The target is the bacterial SsrA-binding protein.

Target sequence: MAEKSTRTIANNKKARFNYEITDQYEAGLVLVGSEVKSLRDGAVNLKEAYCKIAQNGELFVYQMSISQYPFSFHSNHDPLRPRKLLLNKKEIRKISDMMNIKGCSLIPLSLYIKGNRIKMKVGVGRGKKLYDKRQTMKERDAKLEVNRMNKQKDYSD

Starting minibinder sequence: MSEEEKRAVEYLKNIIKLTPEILDELNYLELPYKMKDGKIVTAYYFVNSDVFILVTEDGIEILSR

Predicted starting complex, target first:
Amino acid sequence: MAEKSTRTIANNKKARFNYEITDQYEAGLVLVGSEVKSLRDGAVNLKEAYCKIAQNGELFVYQMSISQYPFSFHSNHDPLRPRKLLLNKKEIRKISDMMNIKGCSLIPLSLYIKGNRIKMKVGVGRGKKLYDKRQTMKERDAKLEVNRMNKQKDYSD
Amino acid sequence: MSEEEKRAVEYLKNIIKLTPEILDELNYLELPYKMKDGKIVTAYYFVNSDVFILVTEDGIEILSR
Repeated sequence: MAEKSTRTIANNKKARFNYEITDQYEAGLVLVGSEVKSLRDGAVNLKEAYCKIAQNGELFVYQMSISQYPFSFHSNHDPLRPRKLLLNKKEIRKISDMMNIKGCSLIPLSLYIKGNRIKMKVGVGRGKKLYDKRQTMKERDAKLEVNRMNKQKDYSD
Repeated sequence: MSEEEKRAVEYLKNIIKLTPEILDELNYLELPYKMKDGKIVTAYYFVNSDVFILVTEDGIEILSR
């Protein structure tokens, strides 16, 4: 049986560096015509994007840049307009419950085509502290120093 | 569902049923599409033809370049 094809449009490469992702959801994305054409060409940036449940209970992605399409005859889109994300009510409720926990954020992880539909992977995660990132680097550097010292010791013997 | 929505959905279903193999061969996307008036409808975007087919309450609307 043929597997549904998945084609990546954009990845948020910094998301996993900046956040510890604990849960993931696959959302639909409400677009306008000029945005669909720009996405076809890969003209999207997730670097500064974030998701939030608005006061009306709907889920939106903010700061997701979709470049204007240069050959639009009429109106073009605002590159940074907020865009509605589509999840079932059960999933939105789960996300809402998790967002009540301190320090949790909702981050767009990737944008892709699955079969014939555009989807966004949205992650729930907690921000990594700068201390945690520095500690990880220090531990890696310390391991390298111990390995270097062990090599020197071997040569001495 | 309005009578216009029923008609539009049934029309599109009939096209899909009659030529499902042809649709599978076409490079298209199915997506929720925001109209100028703010309404969200189902759209089919045919990538190779650069054509949108919108399923609206008034029927089928075709947008092309």

All structures and binding effects described here are computed rather than measured.

Does F52Y compromise recognition of the target, with the starting design as the reference? Yes, predicted recognition suffers, and the reference stays. The binder's Phe52, on its third strand, rests against a helical patch formed by the target's Gly33, Val36 and Lys37. Tyrosine adds a polar hydroxyl that may be awkward to accommodate in this setting, but the variant has no reliable pose to confirm that.

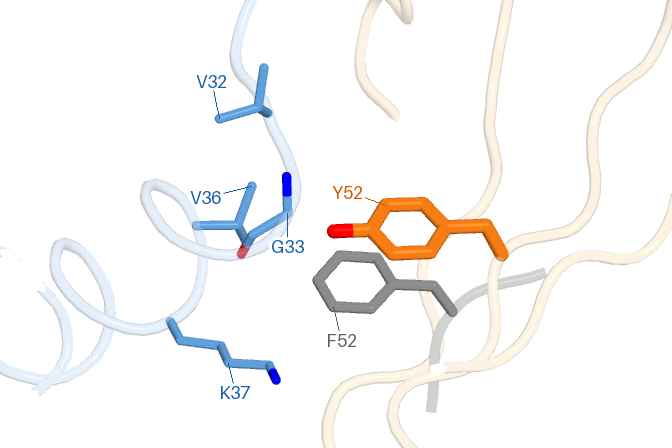
F52Y beside the target's Gly33, Val36 and Lys37, with the old side chain gray, the new one orange and target residues blue. Throughout, dashed lines are the polar contacts of just the one model drawn; only those that persist from model to model count as bonds in the text.

Which direction does affinity move with R65Y? Predicted affinity stays about where it is, so the replacement is not kept. Arg65, at the binder's tail, holds a positive charge near the target's positive Lys37. Tyrosine removes that pairing and lies against the target's Gly33 and Lys37. The contacts look friendlier and do not explain the lack of a gain.

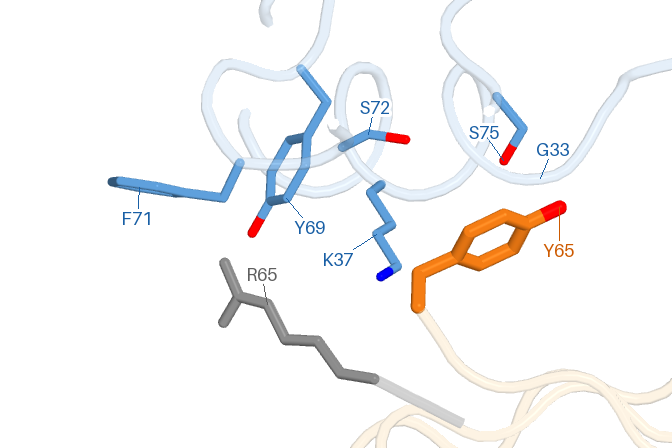
R65Y with the target's Gly33, Lys37, Tyr69 and Phe71.

What is the net effect of making Y28F and I40F together? A net loss in predicted binding. The binder's Tyr28 touches and hydrogen-bonds to the target's Asn116, while its Ile40 meets the target's Val30. One replacement removes a hydroxyl and the other adds a bulky ring. The variant cannot be placed with confidence, and either could be responsible.

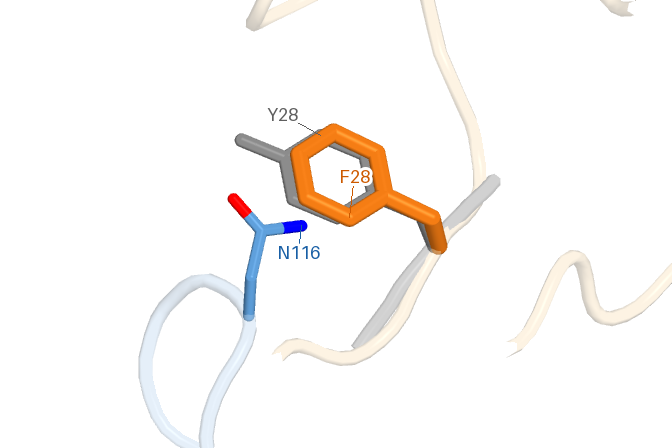
Y28F next to the target's Asn116.

Is the K34L variant at least as good a binder as the reference? Yes, it is predicted to be far better, and it becomes the reference. Lys34, on the binder's first strand, makes a backbone hydrogen bond with the target's Leu31 but brings a positive charge close to the target's Arg81. Leucine keeps the bond and settles against the target's Val32. Trading charge repulsion for a hydrophobic contact probably explains the gain. The binder's Arg65 also no longer sits close to the target's Lys37.

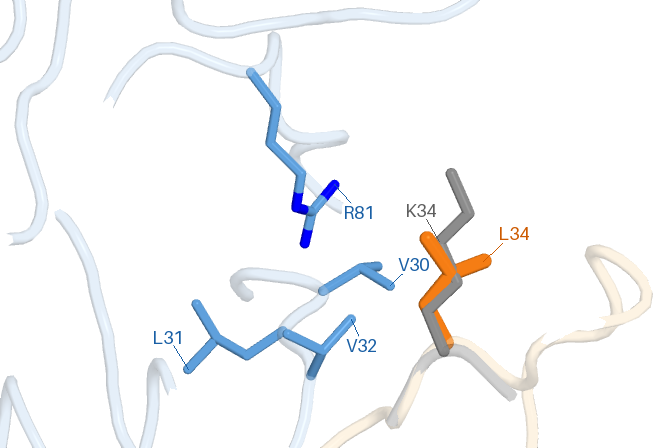
K34L among the target's Val30, Leu31, Val32 and Arg81.

For the variant with P32V and T56G, which way does binding change, if at all? Predicted binding goes sharply downward, and no dependable pose emerges. The binder's Pro32 nestles against the target's Val30 and Leu86 and shares a backbone hydrogen bond with the target's Leu31. Its ring may hold the strand in a suitable shape. The binder's Thr56 has no lasting target contact, but glycine could loosen its loop, so the blame cannot be assigned to one replacement.

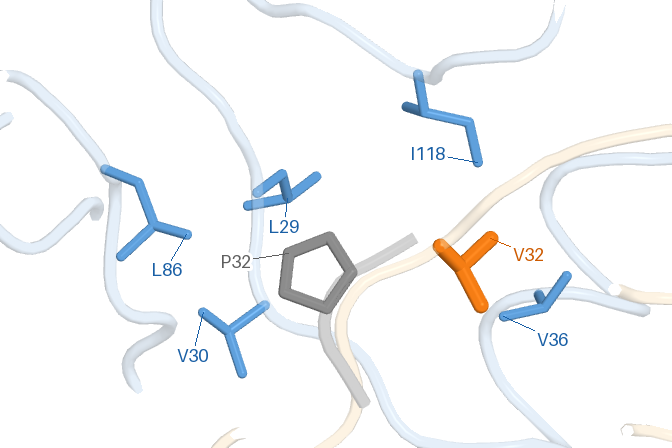
P32V, overlaid on the reference pose, with the target's Val30, Val36 and Leu86.

Does the variant with E30N and Y45A bind more tightly than the reference? No, it is predicted to bind far less tightly. The binder's Glu30 forms a salt bridge with the target's Arg117, and its Tyr45 covers the target's Val36 and hydrogen-bonds to Arg40. Asparagine lacks the charge, and alanine lacks both ring and hydroxyl. Either loss could matter, though the variant's pose is too uncertain to show what remains.

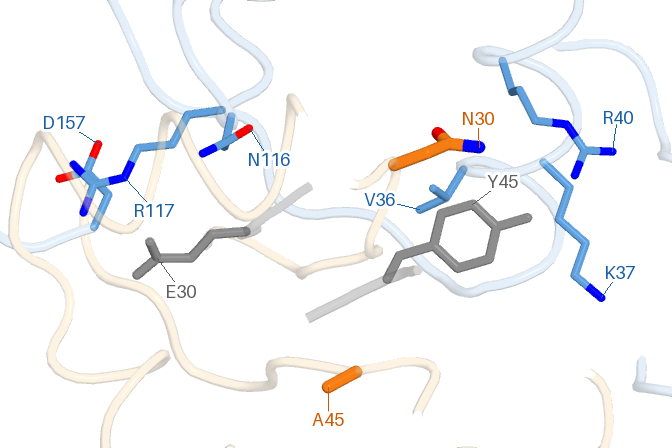
E30N and Y45A, overlaid on the reference pose, with the target's Val36, Arg40, Asn116 and Arg117.

Does L29S compromise recognition of the target? Yes, predicted recognition is badly compromised. Leu29, on the binder's first strand, fits against the target's Ile113, Asn116 and Ile118. Small, polar serine is probably a poor partner for the two hydrophobic isoleucines, although there is no trustworthy pose of the variant to inspect.

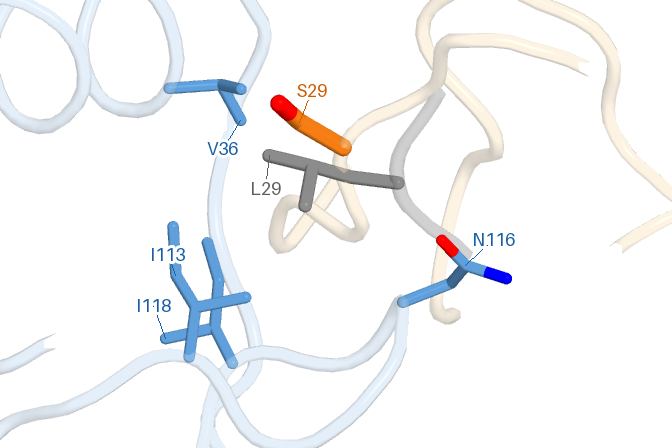
L29S, overlaid on the reference pose, with the target's Ile113, Asn116 and Ile118.

Which direction does affinity move with Y28I and R65Q? Predicted affinity moves strongly upward, and both replacements enter the reference. The binder's Tyr28 leans on and hydrogen-bonds to the target's Asn116. Ile28 bonds to that residue through its backbone, and the binder's Leu23 now touches it too, while the binder's Leu29 loses the target's Ile118. At the binder's tail, Arg65 lies against the target's Phe73, whereas neutral Gln65 meets the target's Lys37. A better fit around Asn116 and less positive charge near this basic surface are both plausible causes.

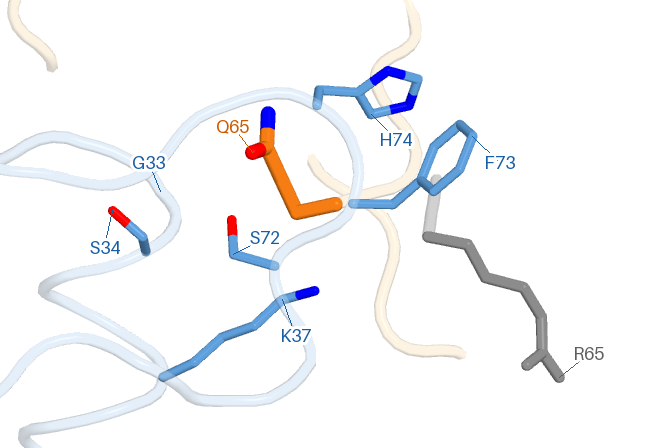
R65Q near the target's Gly33, Lys37 and Phe73.

What is the net effect of adding L23I and D24R to the reference? Essentially none on predicted binding, so neither is kept. Both positions lie in the binder's second helix. Ile23 touches the target's Asn116 as leucine does. Asp24 only grazes that residue, and Arg24 finds no consistent partner. A conservative swap beside a peripheral one seems to leave the interface much as it is.

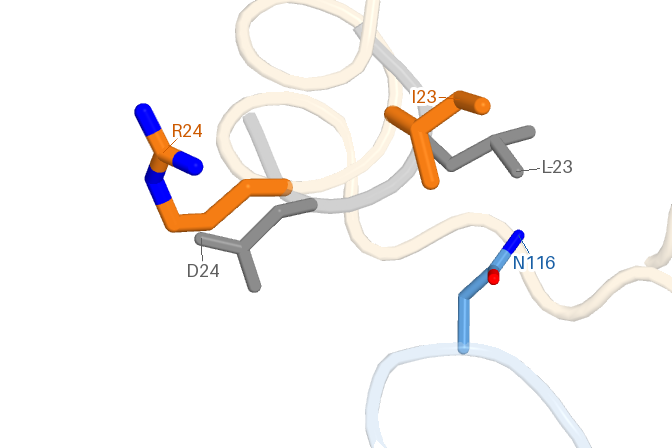
L23I and D24R beside the target's Asn116.

Does the variant with I15G and L31I clear the bar set by the reference? Yes, it surpasses it in predicted binding and becomes the reference. The binder's Leu31 touches only the target's Leu31, while Ile31 also reaches the target's Val36 and Ile118. Isoleucine suits strands and may fill this hydrophobic patch better. Binder position 15, in a loop, has no steady target contact before or after, but an indirect contribution cannot be excluded. Elsewhere, the binder's Tyr45 gains contact with the target's Lys37 and loses its hydrogen bond to Arg40, and the binder's Leu29 leaves the target's Ile113.

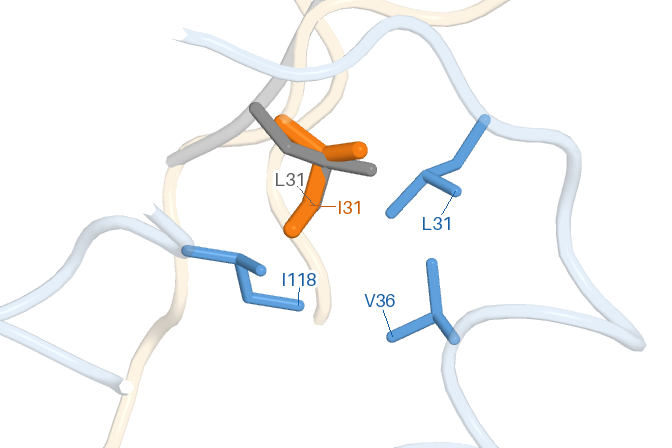
L31I with the target's Leu31, Val36 and Ile118.

For the variant with L29T and E30L, what is the direction of any change? Downward: predicted binding deteriorates. The binder's Leu29 rests on the target's Arg40 and Asn116, whereas the shorter threonine only brushes Asn116 and Ile118. The binder's Leu30 keeps the backbone bond to the target's Asn116 and still touches Arg117, but cannot form glutamate's salt bridge. Thinner packing and the missing charge may both contribute.

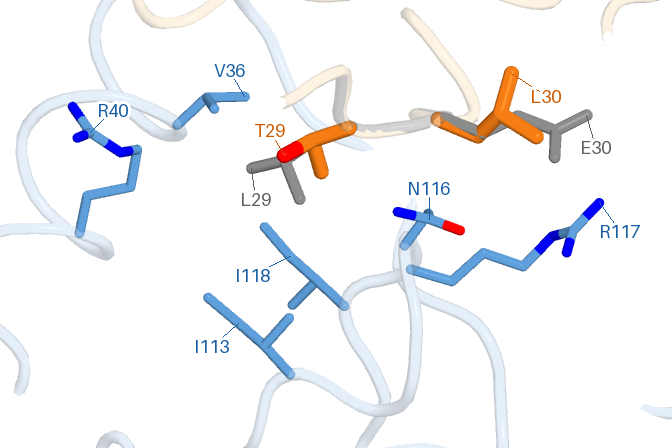
L29T and E30L with the target's Arg40, Asn116, Arg117 and Ile118.

Does the variant with I31Y and F52Y bind more tightly than the reference? No, it is predicted to bind about as tightly, and the reference stands. The binder's Tyr31 keeps the target's Leu31 and Val36 but loses Ile118. Its Tyr52 keeps the target's Val36 and exchanges Gly33 and Lys37 for Ser34. New hydrophobic contacts from the binder's Leu29 and Leu34 may offset the losses. Since F52Y alone harms the starting design, its effect may depend on the surrounding residues.

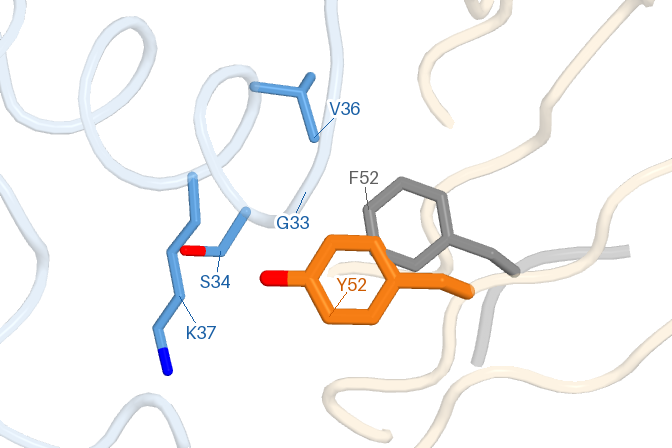
F52Y with the target's Gly33, Ser34, Val36 and Lys37.

Do I28E and I31L compromise recognition of the target? Yes, predicted recognition drops severely, and the binder shifts position. Its Glu28 makes no stable contact, and its restored Leu31 leaves the hydrophobic patch for the target's Asn116 and Arg117. The backbone pairing with Asn116 passes from the binder's Glu30 to its Leu31, suggesting that the strand slips out of register. Earlier references hold their register with leucine here, so the glutamate or the combination is the likelier cause of the slip.

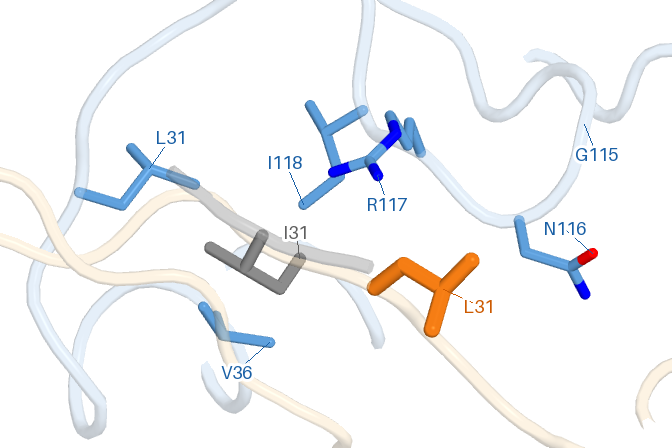
I31L with the target's Leu31, Val36, Asn116 and Arg117.

Which direction does affinity move with Y33I and V47Y? Steeply downward, according to the prediction. The binder's Tyr33 lies over the target's Val32 and Gly33 and hydrogen-bonds to the Gly33 backbone. Isoleucine touches the target's Leu31 and Val32, but its side chain cannot make that bond. In a binder loop, Tyr47 contacts the target's Arg40 as valine does. Losing the hold on Gly33 is a plausible cause, though the larger loop residue may also carry a cost.

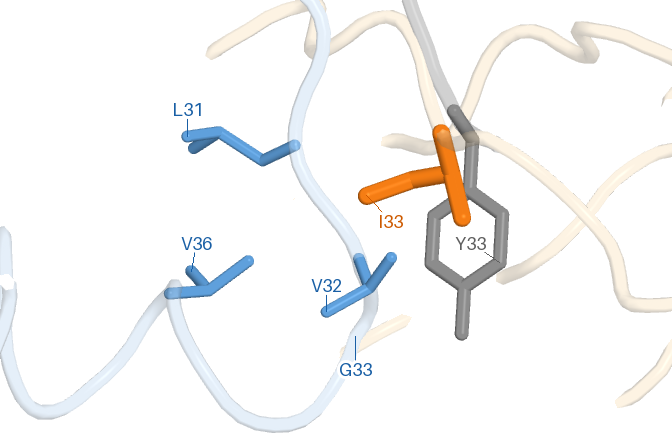
Y33I beside the target's Leu31, Val32 and Gly33.

What is the net effect of introducing I28S and E30D? A large net loss in predicted binding. The binder's Ser28 and Asp30 preserve the backbone bonds to the target's Asn116, and aspartate still forms the salt bridge with the target's Arg117, though it no longer packs against it. The pose shifts, however: the binder's Tyr33 loses its bond to the target's Gly33, and its Tyr45 and Val47 come off the target's Arg40. The shorter acid may pull the binder out of place, or serine may support the strand less well.

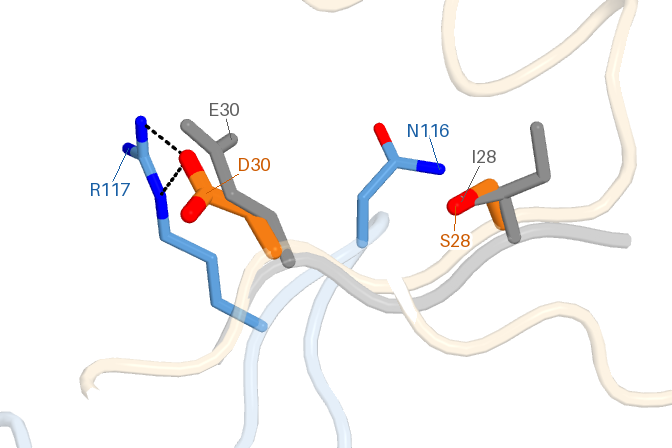
I28S and E30D with the target's Asn116 and Arg117.

Does the variant with E30H and L34I at least match the reference? No, its predicted binding falls far short. Both binder positions keep their backbone bonds, and Ile34 adds a contact with the target's Val30. Histidine, however, replaces the salt bridge to the target's Arg117 with a hydrogen bond. The binder's Ile31 also loses the target's Ile118, and its Tyr45 packs less extensively. The lost charge pairing may matter, but so may the changed branching at binder position 34.

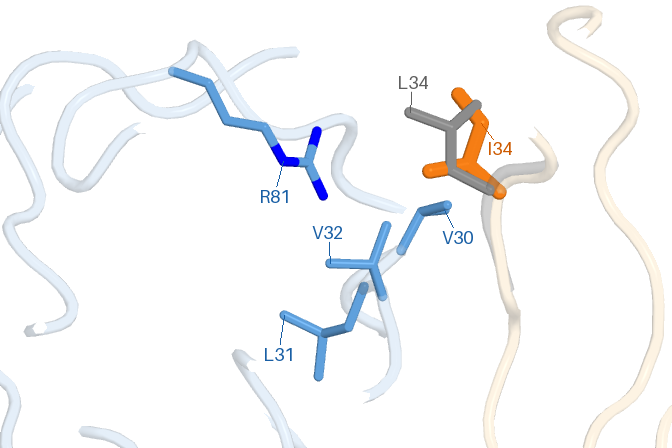
L34I among the target's Val30, Leu31, Val32 and Arg81.

For the Y45W variant, which way does binding change, if at all? Downward: predicted binding deteriorates greatly. Tyr45, on the binder's second strand, lies across the target's Val36, Lys37 and Arg40. Tryptophan keeps Val36 and Arg40 but loses Lys37. Its neighbors suffer too, as the binder's Val47 leaves the target's Arg40 and its Phe52 leaves the target's Gly33 and Lys37. The larger ring probably disturbs how this group sits on the helix.

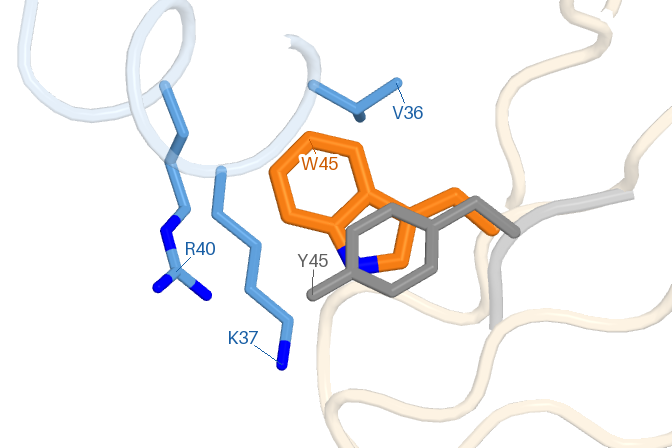
Y45W against the target's Val36, Lys37 and Arg40.

Does the variant with L23F and Y45F bind more tightly than the reference? No, it is expected to bind less tightly. The binder's Phe23 still touches the target's Asn116, and its Phe45 retains tyrosine's packing partners. The binder's Ile28, though, loses its backbone bond to Asn116. Extra bulk nearby could be responsible, or the missing tyrosine hydroxyl could matter in a way the contacts do not show.

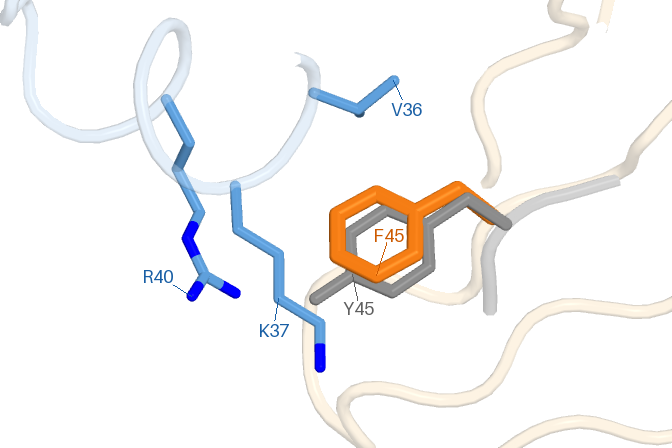
Y45F with the target's Val36, Lys37 and Arg40.

Do I40L and Y45F compromise recognition of the target? Yes, the predicted loss is large. Ile40, on the binder's second strand, touches the target's Val30 and Lys84, while leucine reaches only Val30. The binder's Phe45 again keeps its packing partners, but its Val47 loses the target's Arg40. Both variants containing Y45F fare poorly, which casts suspicion on removing the hydroxyl, although neither tests it alone.

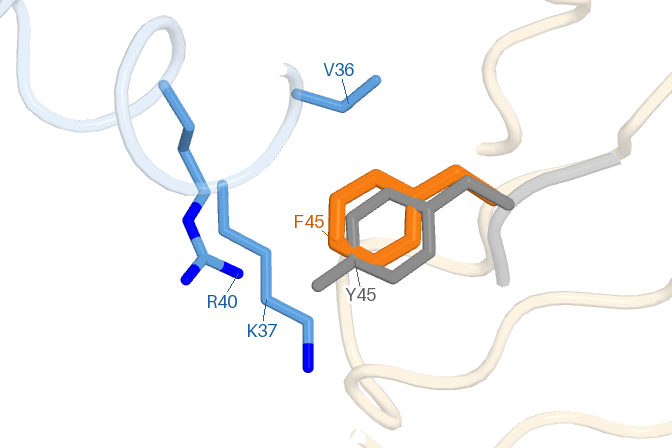
Y45F beside the target's Val36, Lys37 and Arg40.

The best design overall carries I15G, Y28I, L31I, K34L and R65Q. It is predicted to bind far better than the starting design, with a confidently modelled interface.

Final sequence: MSEEEKRAVEYLKNGIKLTPEILDELNILEIPYLMKDGKIVTAYYFVNSDVFILVTEDGIEILSQ

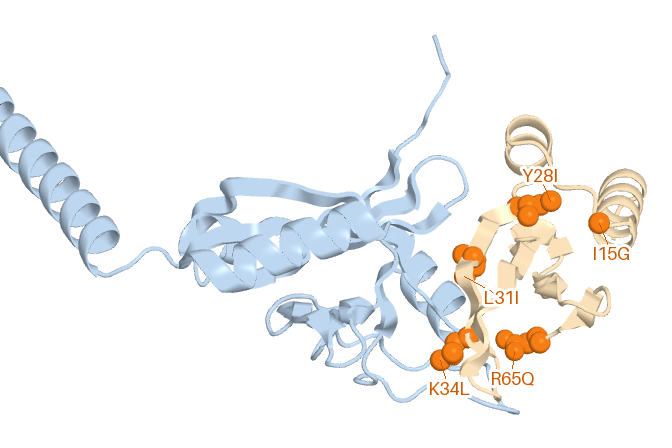
The whole final complex, with the target pale blue, the binder pale orange and side chains that differ from the start as orange spheres.

The predictions favor a binder whose first strand is fastened by backbone hydrogen bonds, from its positions 28 and 30 to the target's Asn116 and from its positions 32 and 34 to the target's Leu31. Along that binder strand, the preferred side chains are isoleucine at 28, leucine at 29, glutamate at 30 to pair with the target's Arg117, isoleucine at 31 for the hydrophobic patch, proline at 32 and tyrosine at 33 to reach the backbone of the target's Gly33. The clearest single lesson is at binder position 34, where leucine does far better than a lysine facing the target's Arg81.

Beyond that strand, the predictions favor the binder's Ile40 against the target's Val30 and Lys84, and its Tyr45 and Phe52 against the target helix around Val36, with the binder's Asp50 pairing with the target's Lys37. They argue against positive charge at binder position 34, a small polar residue at 29 and an oversized ring at 45. Every variant that replaces the binder's Glu30 also does worse, though always alongside another replacement, so both its charge and its length look worth keeping.